Mutating an antibody Fv against Rubinisphaera brasiliensis thioredoxin

The target is thioredoxin from Rubinisphaera brasiliensis: MAVKHANDSTFSQAVLQSNVPVLVDFHADWCPPCRMMDSTVNEIADELGPNADVVKVNVDDAQETAASYGIRSIPTFAVVHNGQVQTQLTGVVPKDQLLTELQRFTTM

The starting Fv, with its heavy chain (HC) and light chain (LC) each numbered sequentially: VH: QVQLQQPGAEVVKPGASVRLSCKASGYIFANYAMNWVKQRPGQGLEWIGNIYPALDDVNHNEKFKSKATLTADTSSSTAYMQLSSLTSDDSAVYYCARMDYYEEARTYWGQGTTLTVSS VL: DVQMTQSPASLSVSVGETVTITCRASENIKKALAWYQQKQGKSPQLLVYAASRLAAGVPSRFSGSGSGTQYSLKINSLQSEDFGSYYCQHYYKVPYTFGSGTKLEIK

Structure prediction before any mutation:
């Protein structure tokens, strides 16, 4: 699956109303460790295919969303399932850790 | 609370090597880059490089690539910088720093290690 | 490598004055720019990140601005505790170079 993008107006449809677990990547253009994680989140999206979604949220374009989830540093990764945040992980997080958290909610 | 602890001073002879340490506490060490910064007496700041311990990913300022070797030990939450083939130009204060930019951003700096290269 | 040109190298000013320090980058750094204050004998302290966002605990008399290649730090109504050295640093791409610094001296 291709990595999706959301802002304040599309977040609910892309993340909260998703029928699969969603890995949300909160980031910004001025954040080097955020860009460093791009290949990791692309790989996760490819490996899980239709079983999960990966959605990037640029905090400069989604200020209300970032505030409502208490995003105080970036990158921050959130696992959302059935509209509820299950886990938040901050910093440069290893791929296998992100996969492990996301796969708790996949139907594989 | 985040703390970065460095030894206060090191005195070494020209031609030798030294390994400077930076012990971190108060956060998940592996998830954040550790940066190293050089400052000669009365001079500005120079970024040496950083390491992302979870990925074992090292980035250098090319000027320092042959001088500085950056490593990290996640089990002890300690970052290391080895400086080789020391000369008087290497006499400086060396800081370790966690430089994360976020909504309530702050950076965390060690107090610096003063390295003196003296015969 | 992105080169940072910081000016002025030094300023001597009175308490209550307003100062502006500038950094020019050799290419667009997309607001990946920080400003640091360093008191003599101390570690640097973050003032501004992302070009214009104040770091935690920084007084509102400090402000950052700019985009592309041109960036500024402004200090309104200078206080006696503001003396020291100021550095910009970009973090757009490796190496994350600092500007040469500005020494701010209080008359």
């Amino acid at each position: 699956m291709a990595v999706k993008h959301a802002n304040d107006s599309t977040f609910s449809q892309a993340v909260l109303q998703s029928n699969v677990p969603v890995l949300v990547d909160f980031h910004a253009d001025w954040c080097p460790p955020c860009r460093m994680m791009d290949s990791t989140v692309n790989e996760i999206a490819d490996e899980l295919g239709p079983n999960a979604d990966v959605v990037k949220v640029n905090v400069d374009d989604a200020q209300e969303t970032a505030a409502s989830y208490g995003i105080r540093s970036i990158p921050t990764f959130a696992v959302v399932h059935n509209g509820q945040v299950q886990t938040q992980l901050t910093g440069v997080v290893p791929k296998d850790q992100l996969l492990t958290e996301l796969q708790r909610f996949t139907t594989m | 609370q985040v703390q970065l602890q460095q030894p206060g001073a090191e005195v070494v002879k020209p031609g030798a090597s030294v390994r400077l340490s930076c012990k971190a506490s108060g956060y998940i060490f592996a998830n954040y880059a550790m940066n190293w910064v050089k400052q000669r007496p009365g001079q500005g700041l120079e970024w040496i490089g950083n390491i992302y311990p979870a990925l074992d990913d090292v980035n250098h300022n090319e000027k320092f690539k042959s001088k500085a070797t950056l490593t990290a030990d996640t089990s002890s939450s300690t970052a290391y910088m080895q400086l080789s083939s020391l000369t008087s130009d290497d006499s400086a204060v060396y800081y370790c720093a966690r430089m994360d930019y976020y909504e309530e951003a702050r950076t965390y700096w060690g107090q610096g290690t003063t390295l003196t290269v003296s015969s | 490598d992105v080169q940072m040109t910081q000016s002025p190298a030094s300023l001597s000013v009175s308490v209550g004055e307003t100062v502006t320090i500038t950094c020019r980058a050799s290419e667009n750094i997309k607001k990946a720019l920080a400003w640091y204050q360093q008191k003599q004998g101390k570690s640097p302290q973050l003032l501004v990140y992302a070009a214009s966002r104040l770091a935690a605990g920084v007084p509102s008399r400090f402000s950052g601005s700019g985009s592309g290649t041109q960036y500024s730090l402004k200090i309104n109504s200078l206080q006696s505790e503001d003396f020291g050295s100021y550095y910009c640093q970009h973090y757009y791409k490796v190496p994350y170079t600092f500007g040469s610094g500005t020494k701010l001296e209080i008359k």

All structures and binding effects here are inferred by computation, and none has been measured.

Does HC p.Ala54Lys make a better, worse or equivalent binder? A far worse one, by prediction. In the parent, the best design so far, this CDR-H2 alanine rests against the target's Pro94. With lysine the complex has no reliable placement, perhaps because a long, charged side chain suits this nonpolar spot poorly.

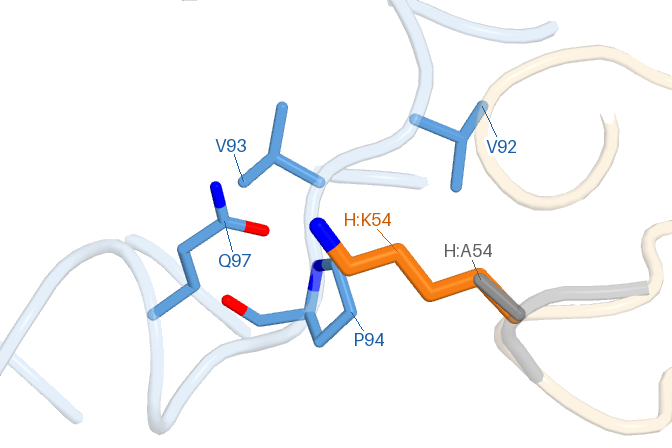
HC p.Ala54Lys is laid onto the parent's pose near target Val92, Val93 and Pro94, with the old side chain gray, the new one orange and the target blue. Only one of the repeated predictions is pictured each time, with dashes for its possible hydrogen bonds; the text follows the consensus of the predictions, so the two can differ.

Would a colleague be right that HC p.Tyr52Phe binds more poorly than the parent? Yes, the prediction agrees. This CDR-H2 tyrosine lies against the target's Pro33, Met36 and Val92, while the phenylalanine design cannot be positioned with confidence. Only a hydroxyl is removed, and those nonpolar contacts do not explain why it matters.

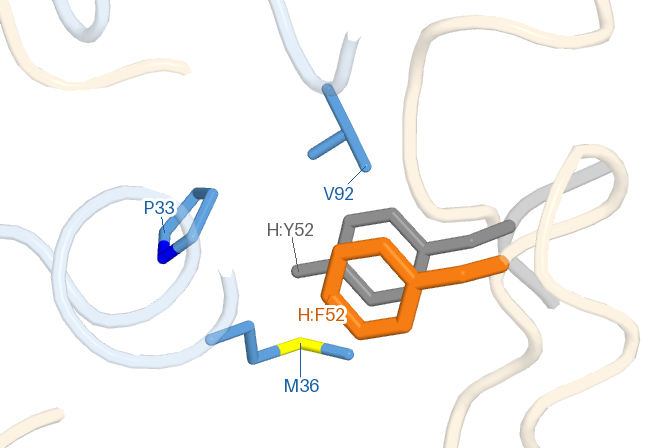
HC p.Tyr52Phe beside target Pro33, Met36 and Val92.

How does LC p.Ala32Ile look for binding? Promising: predicted binding improves, and this design becomes the parent. Both residues meet the target's Trp30 from CDR-L1, but the larger, branched isoleucine probably covers more of the indole ring.

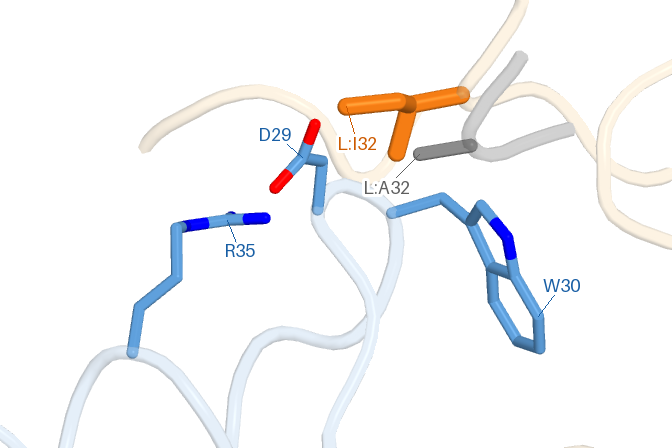
LC p.Ala32Ile with target Asp29, Trp30 and Arg35.

How would we characterise the outcome of HC p.Glu103Lys? As impaired binding in the model, so the parent stays. The CDR-H3 glutamate only grazes the target's Ile71 and Arg72, and lysine merely brushes Ala67 and Ile71. Meanwhile, LC Ala50 loses contact with target Trp30, so the cost may come from a shift elsewhere in the interface.

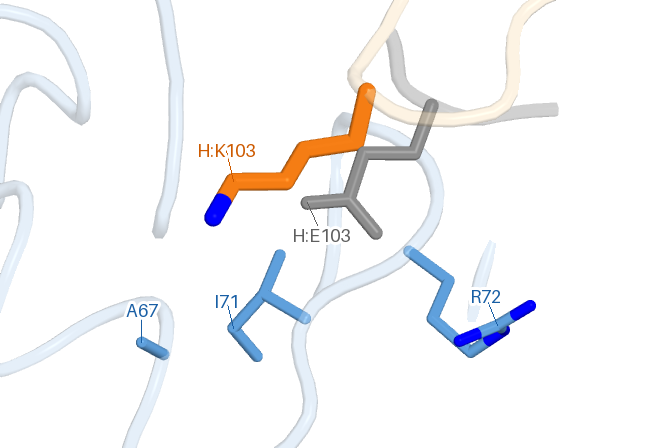
HC p.Glu103Lys near target Ala67, Ile71 and Arg72.

Is HC p.Asn31Gly a good idea or a bad one? A bad one, as predicted binding drops sharply. This CDR-H1 asparagine hydrogen-bonds to the backbone of target Thr90, and its own backbone bonds to that of Val92. Glycine keeps only the Val92 bond. Losing the side-chain anchor, and perhaps loosening the loop, is the likely cost.

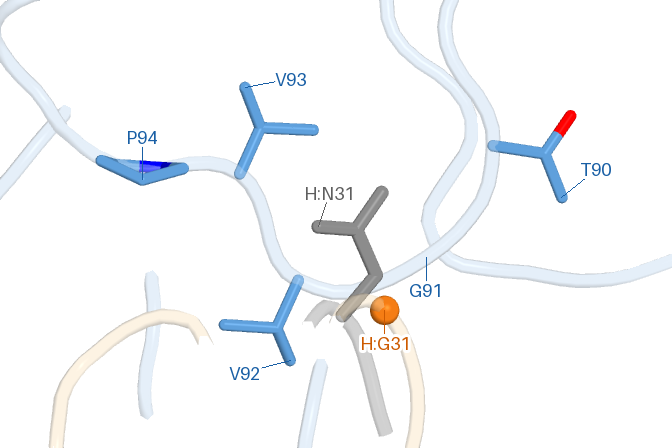
HC p.Asn31Gly alongside the target stretch from Thr90 to Pro94.

Is the HC p.Ala30Leu design better, worse or about the same? It is predicted to bind far worse. Alanine, also in CDR-H1, makes only glancing contact with target Val92, and leucine leaves the binding pose uncertain. The extra bulk may disturb the loop that positions HC Asn31.

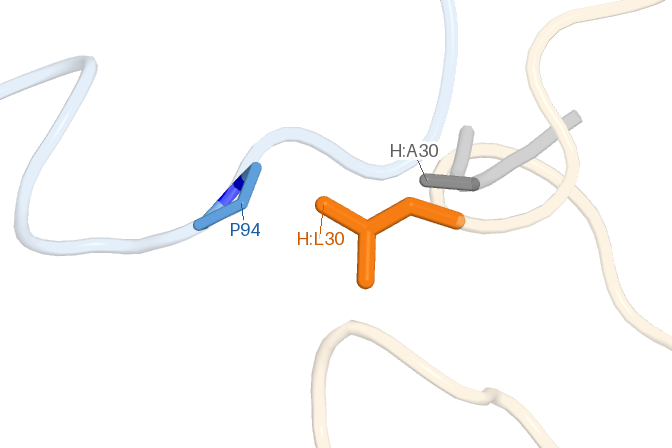
HC p.Ala30Leu near target Pro94.

Is it true that LC p.Tyr49Arg weakens binding? Yes, according to the model. This framework tyrosine sits against the target's Trp30, which arginine hardly reaches, and LC Ala50 and LC Arg53 lose their contacts with that ring too. The aromatic side chain seems to hold together the pocket around the tryptophan.

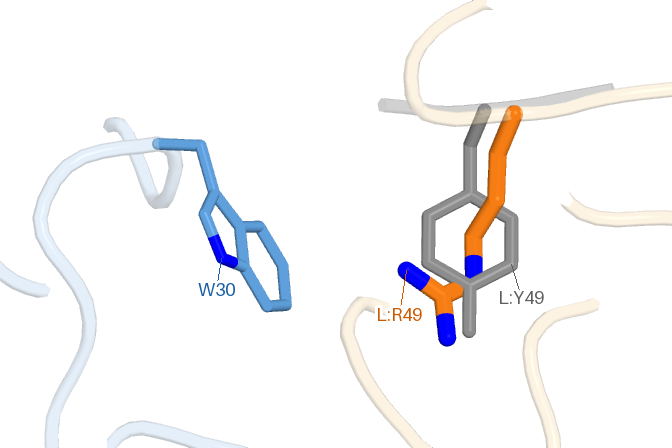
LC p.Tyr49Arg next to target Trp30.

What is the outlook for HC p.Ala54Phe? Poor; computed binding deteriorates. Phenylalanine meets the target's Pro94 just as alanine does, so no lost contact explains it. Since an uncharged replacement also costs something, limited room may be part of the trouble here.

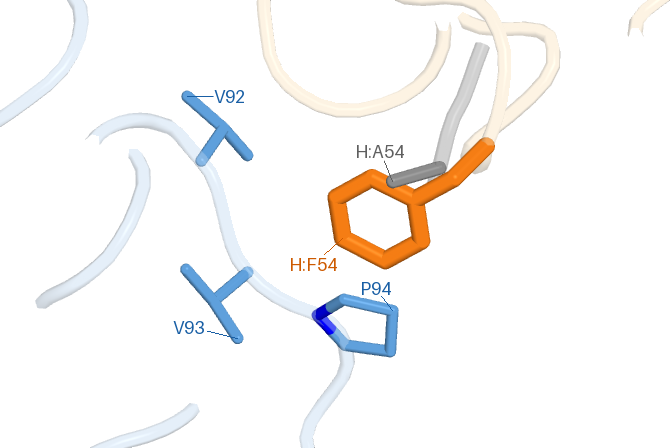
HC p.Ala54Phe with target Val92, Val93 and Pro94.

How is the effect of LC p.Arg53Pro best described? As weaker predicted binding. In the parent, this CDR-L2 arginine leans on the target's Trp30 and forms a salt bridge with its Asp60. Proline, short and uncharged, keeps no consistent contact with the target, and giving up both interactions probably explains the decline.

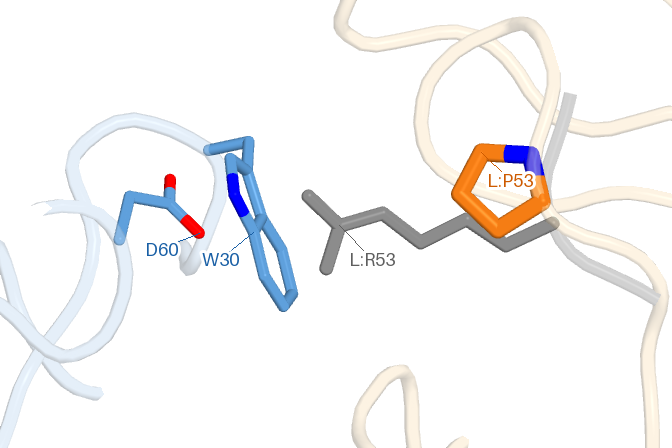
LC p.Arg53Pro with target Trp30 and Asp60.

So, HC p.Tyr52Glu: good or bad for binding? Bad, with a large predicted drop. The ring that covers the target's Pro33, Met36 and Val92 gives way to a carboxylate, and no dependable pose emerges. Charge is plausibly a poor match for this greasy patch, and the milder loss with phenylalanine suggests that the ring supplies part of what tyrosine offers.

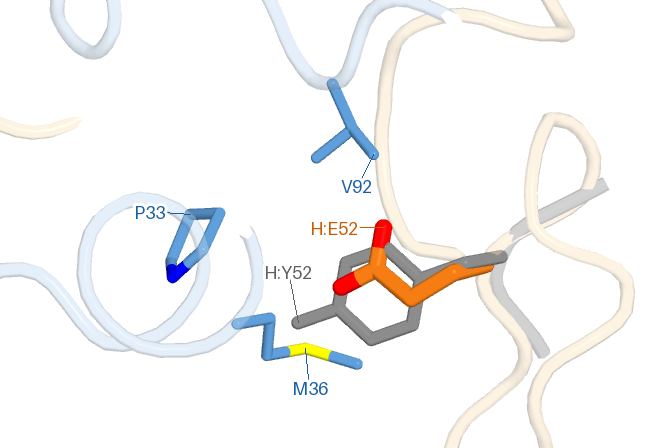
HC p.Tyr52Glu facing target Pro33, Met36 and Val92.

Does HC p.Ala54Met leave the binder better, worse or unchanged? Much worse, in the calculation. Methionine retains alanine's contact with target Pro94, but HC Tyr32 comes off target Gly91 while HC Tyr101 gains contact with target Cys31, hinting that the Fv shifts. Lysine, phenylalanine and methionine all trail alanine, which points to a need for a small residue, although size alone does not explain why phenylalanine costs least.

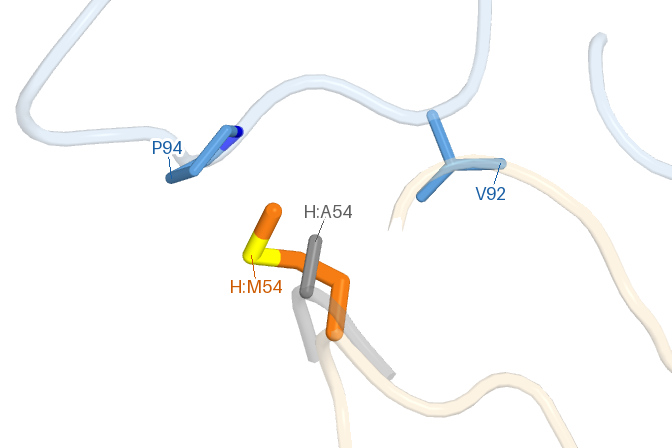
HC p.Ala54Met beside target Val92 and Pro94.

Suppose a colleague expects LC p.Arg53Val to bind more poorly: are they right? Yes, and by a wide predicted margin. Arginine's contacts with the target's Trp30 and Asp60 give way to a complex the model cannot place reliably. Like proline, valine lacks the reach and positive charge that this position appears to need.

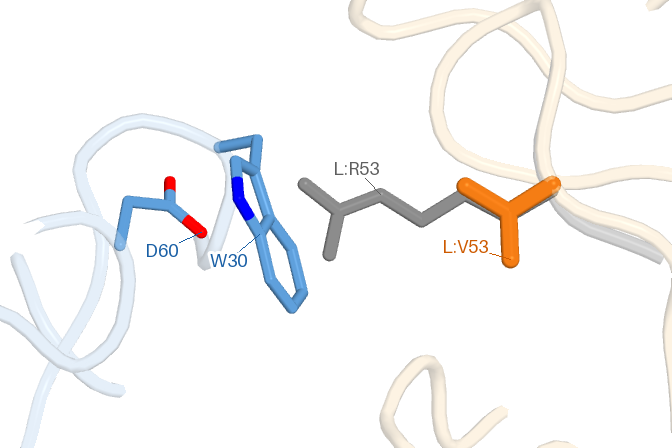
LC p.Arg53Val near target Trp30 and Asp60.

How do things look with HC p.Tyr102Glu? Very poor, as modelled binding falls steeply. This CDR-H3 tyrosine nestles among the target's Trp30, Val59, Ile71, Arg72 and Ser73, whereas glutamate yields no trustworthy pose. Despite the nearby arginine, the site is largely hydrophobic and probably needs a broad ring more than a negative charge.

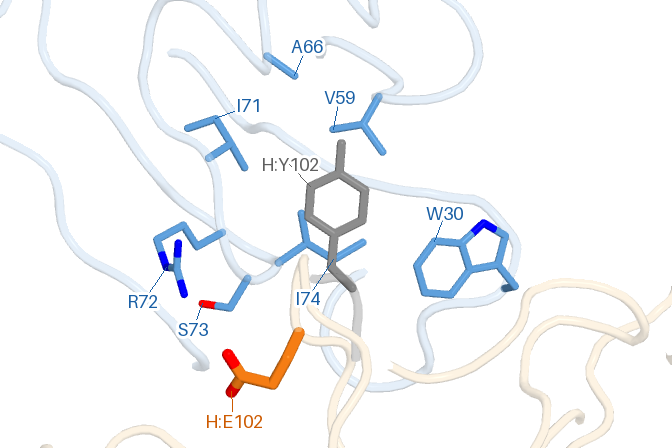
HC p.Tyr102Glu among target Trp30, Val59, Ile71, Arg72 and Ser73.

What sums up the outcome of HC p.Glu104Asp? Binding is predicted to suffer. In the parent, this CDR-H3 glutamate lies along target Arg72, and their backbones share a hydrogen bond. Aspartate stays in contact and makes a salt bridge, but the backbone bond disappears, and HC Tyr101 leaves target Trp30. The shorter side chain may pull the loop out of position to reach the arginine.

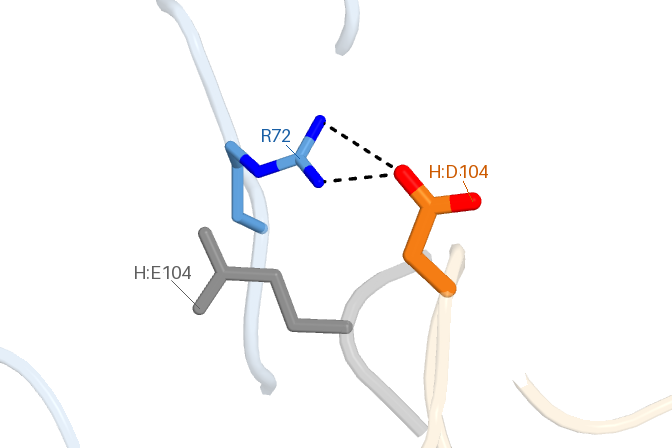
HC p.Glu104Asp at target Arg72, with the parent laid onto the new pose.

And HC p.Asp57Lys, good idea or bad? Good: predicted affinity rises, and this design takes over as parent. Either residue touches the target's Met36 from CDR-H2, and with lysine present HC Ala54 also reaches target Val92. Lysine forms no salt bridge, so its longer hydrocarbon stem may simply suit methionine better than a carboxylate does.

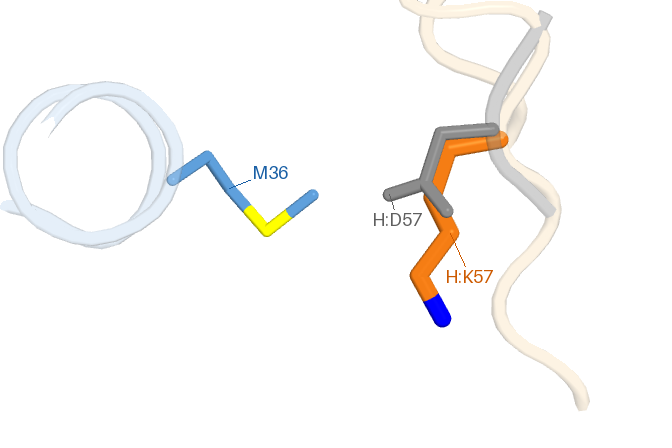
HC p.Asp57Lys against target Met36.

On this new parent, is HC p.Glu103Lys better, worse or equivalent? Better, by prediction, and it is kept. Where glutamate only skims the target's Ile71 and Arg72, lysine now settles against Arg72 with a backbone-to-backbone hydrogen bond, and HC Tyr101 gains contact with target Cys31. The benefit seems to come from how CDR-H3 sits, since the two positive side chains would not attract. The same mutation lowered predicted binding before HC Lys57 was present, and the contacts do not show how that change reverses its effect.

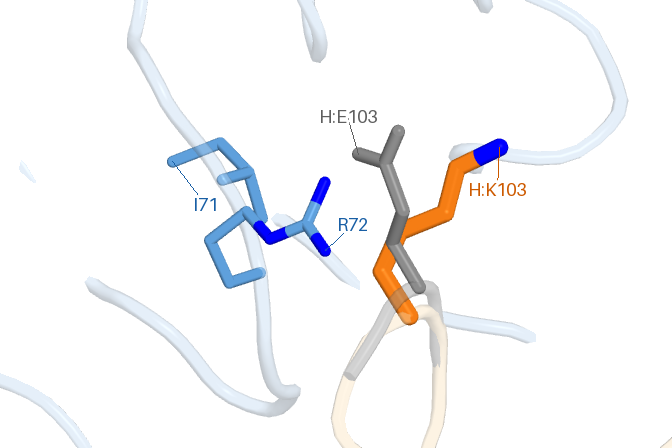
HC p.Glu103Lys with target Ile71 and Arg72.

The best design overall carries LC p.Ala32Ile, HC p.Asp57Lys and HC p.Glu103Lys. It has a confidently modelled interface and is predicted to bind far better than the starting Fv.

Its sequence is: VH: QVQLQQPGAEVVKPGASVRLSCKASGYIFANYAMNWVKQRPGQGLEWIGNIYPALDKVNHNEKFKSKATLTADTSSSTAYMQLSSLTSDDSAVYYCARMDYYKEARTYWGQGTTLTVSS VL: DVQMTQSPASLSVSVGETVTITCRASENIKKILAWYQQKQGKSPQLLVYAASRLAAGVPSRFSGSGSGTQYSLKINSLQSEDFGSYYCQHYYKVPYTFGSGTKLEIK

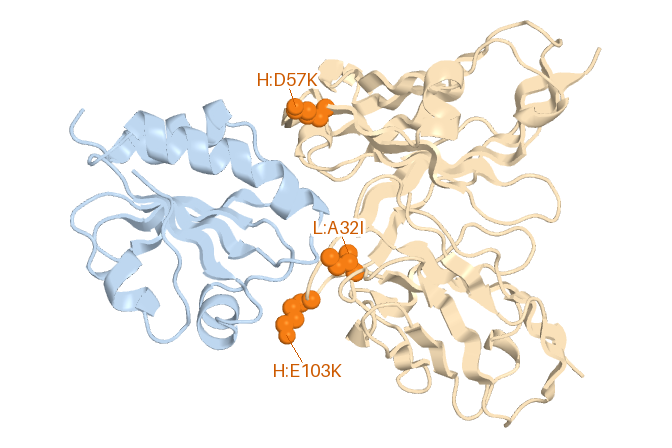
The whole final complex, with the target pale blue, the binder pale orange and the side chains that differ from the start as orange spheres.

So what does this thioredoxin want? The predictions favor enclosing its Trp30 with a branched hydrophobic residue at LC 32, aromatic rings at LC 49 and HC 102, and an arginine at LC 53 that also reaches target Asp60. HC Tyr101 adds contact from target Trp30 through Pro33, though it is never mutated here. Over the target's Pro33, Met36, Val92 and Pro94, they favor a full tyrosine at HC 52, a small alanine at HC 54 and lysine over aspartate at HC 57.

Backbone hydrogen bonds appear to secure the edges. The predictions favor asparagine at HC 31 for the target's Thr90 and Val92, and glutamate at HC 104 for its Arg72, joined by lysine at HC 103 only once HC Lys57 is in place. They argue against added bulk at HC 30 or HC 54, charged replacements for the interface tyrosines tested, and shorter side chains at HC 31, HC 104 or LC 53.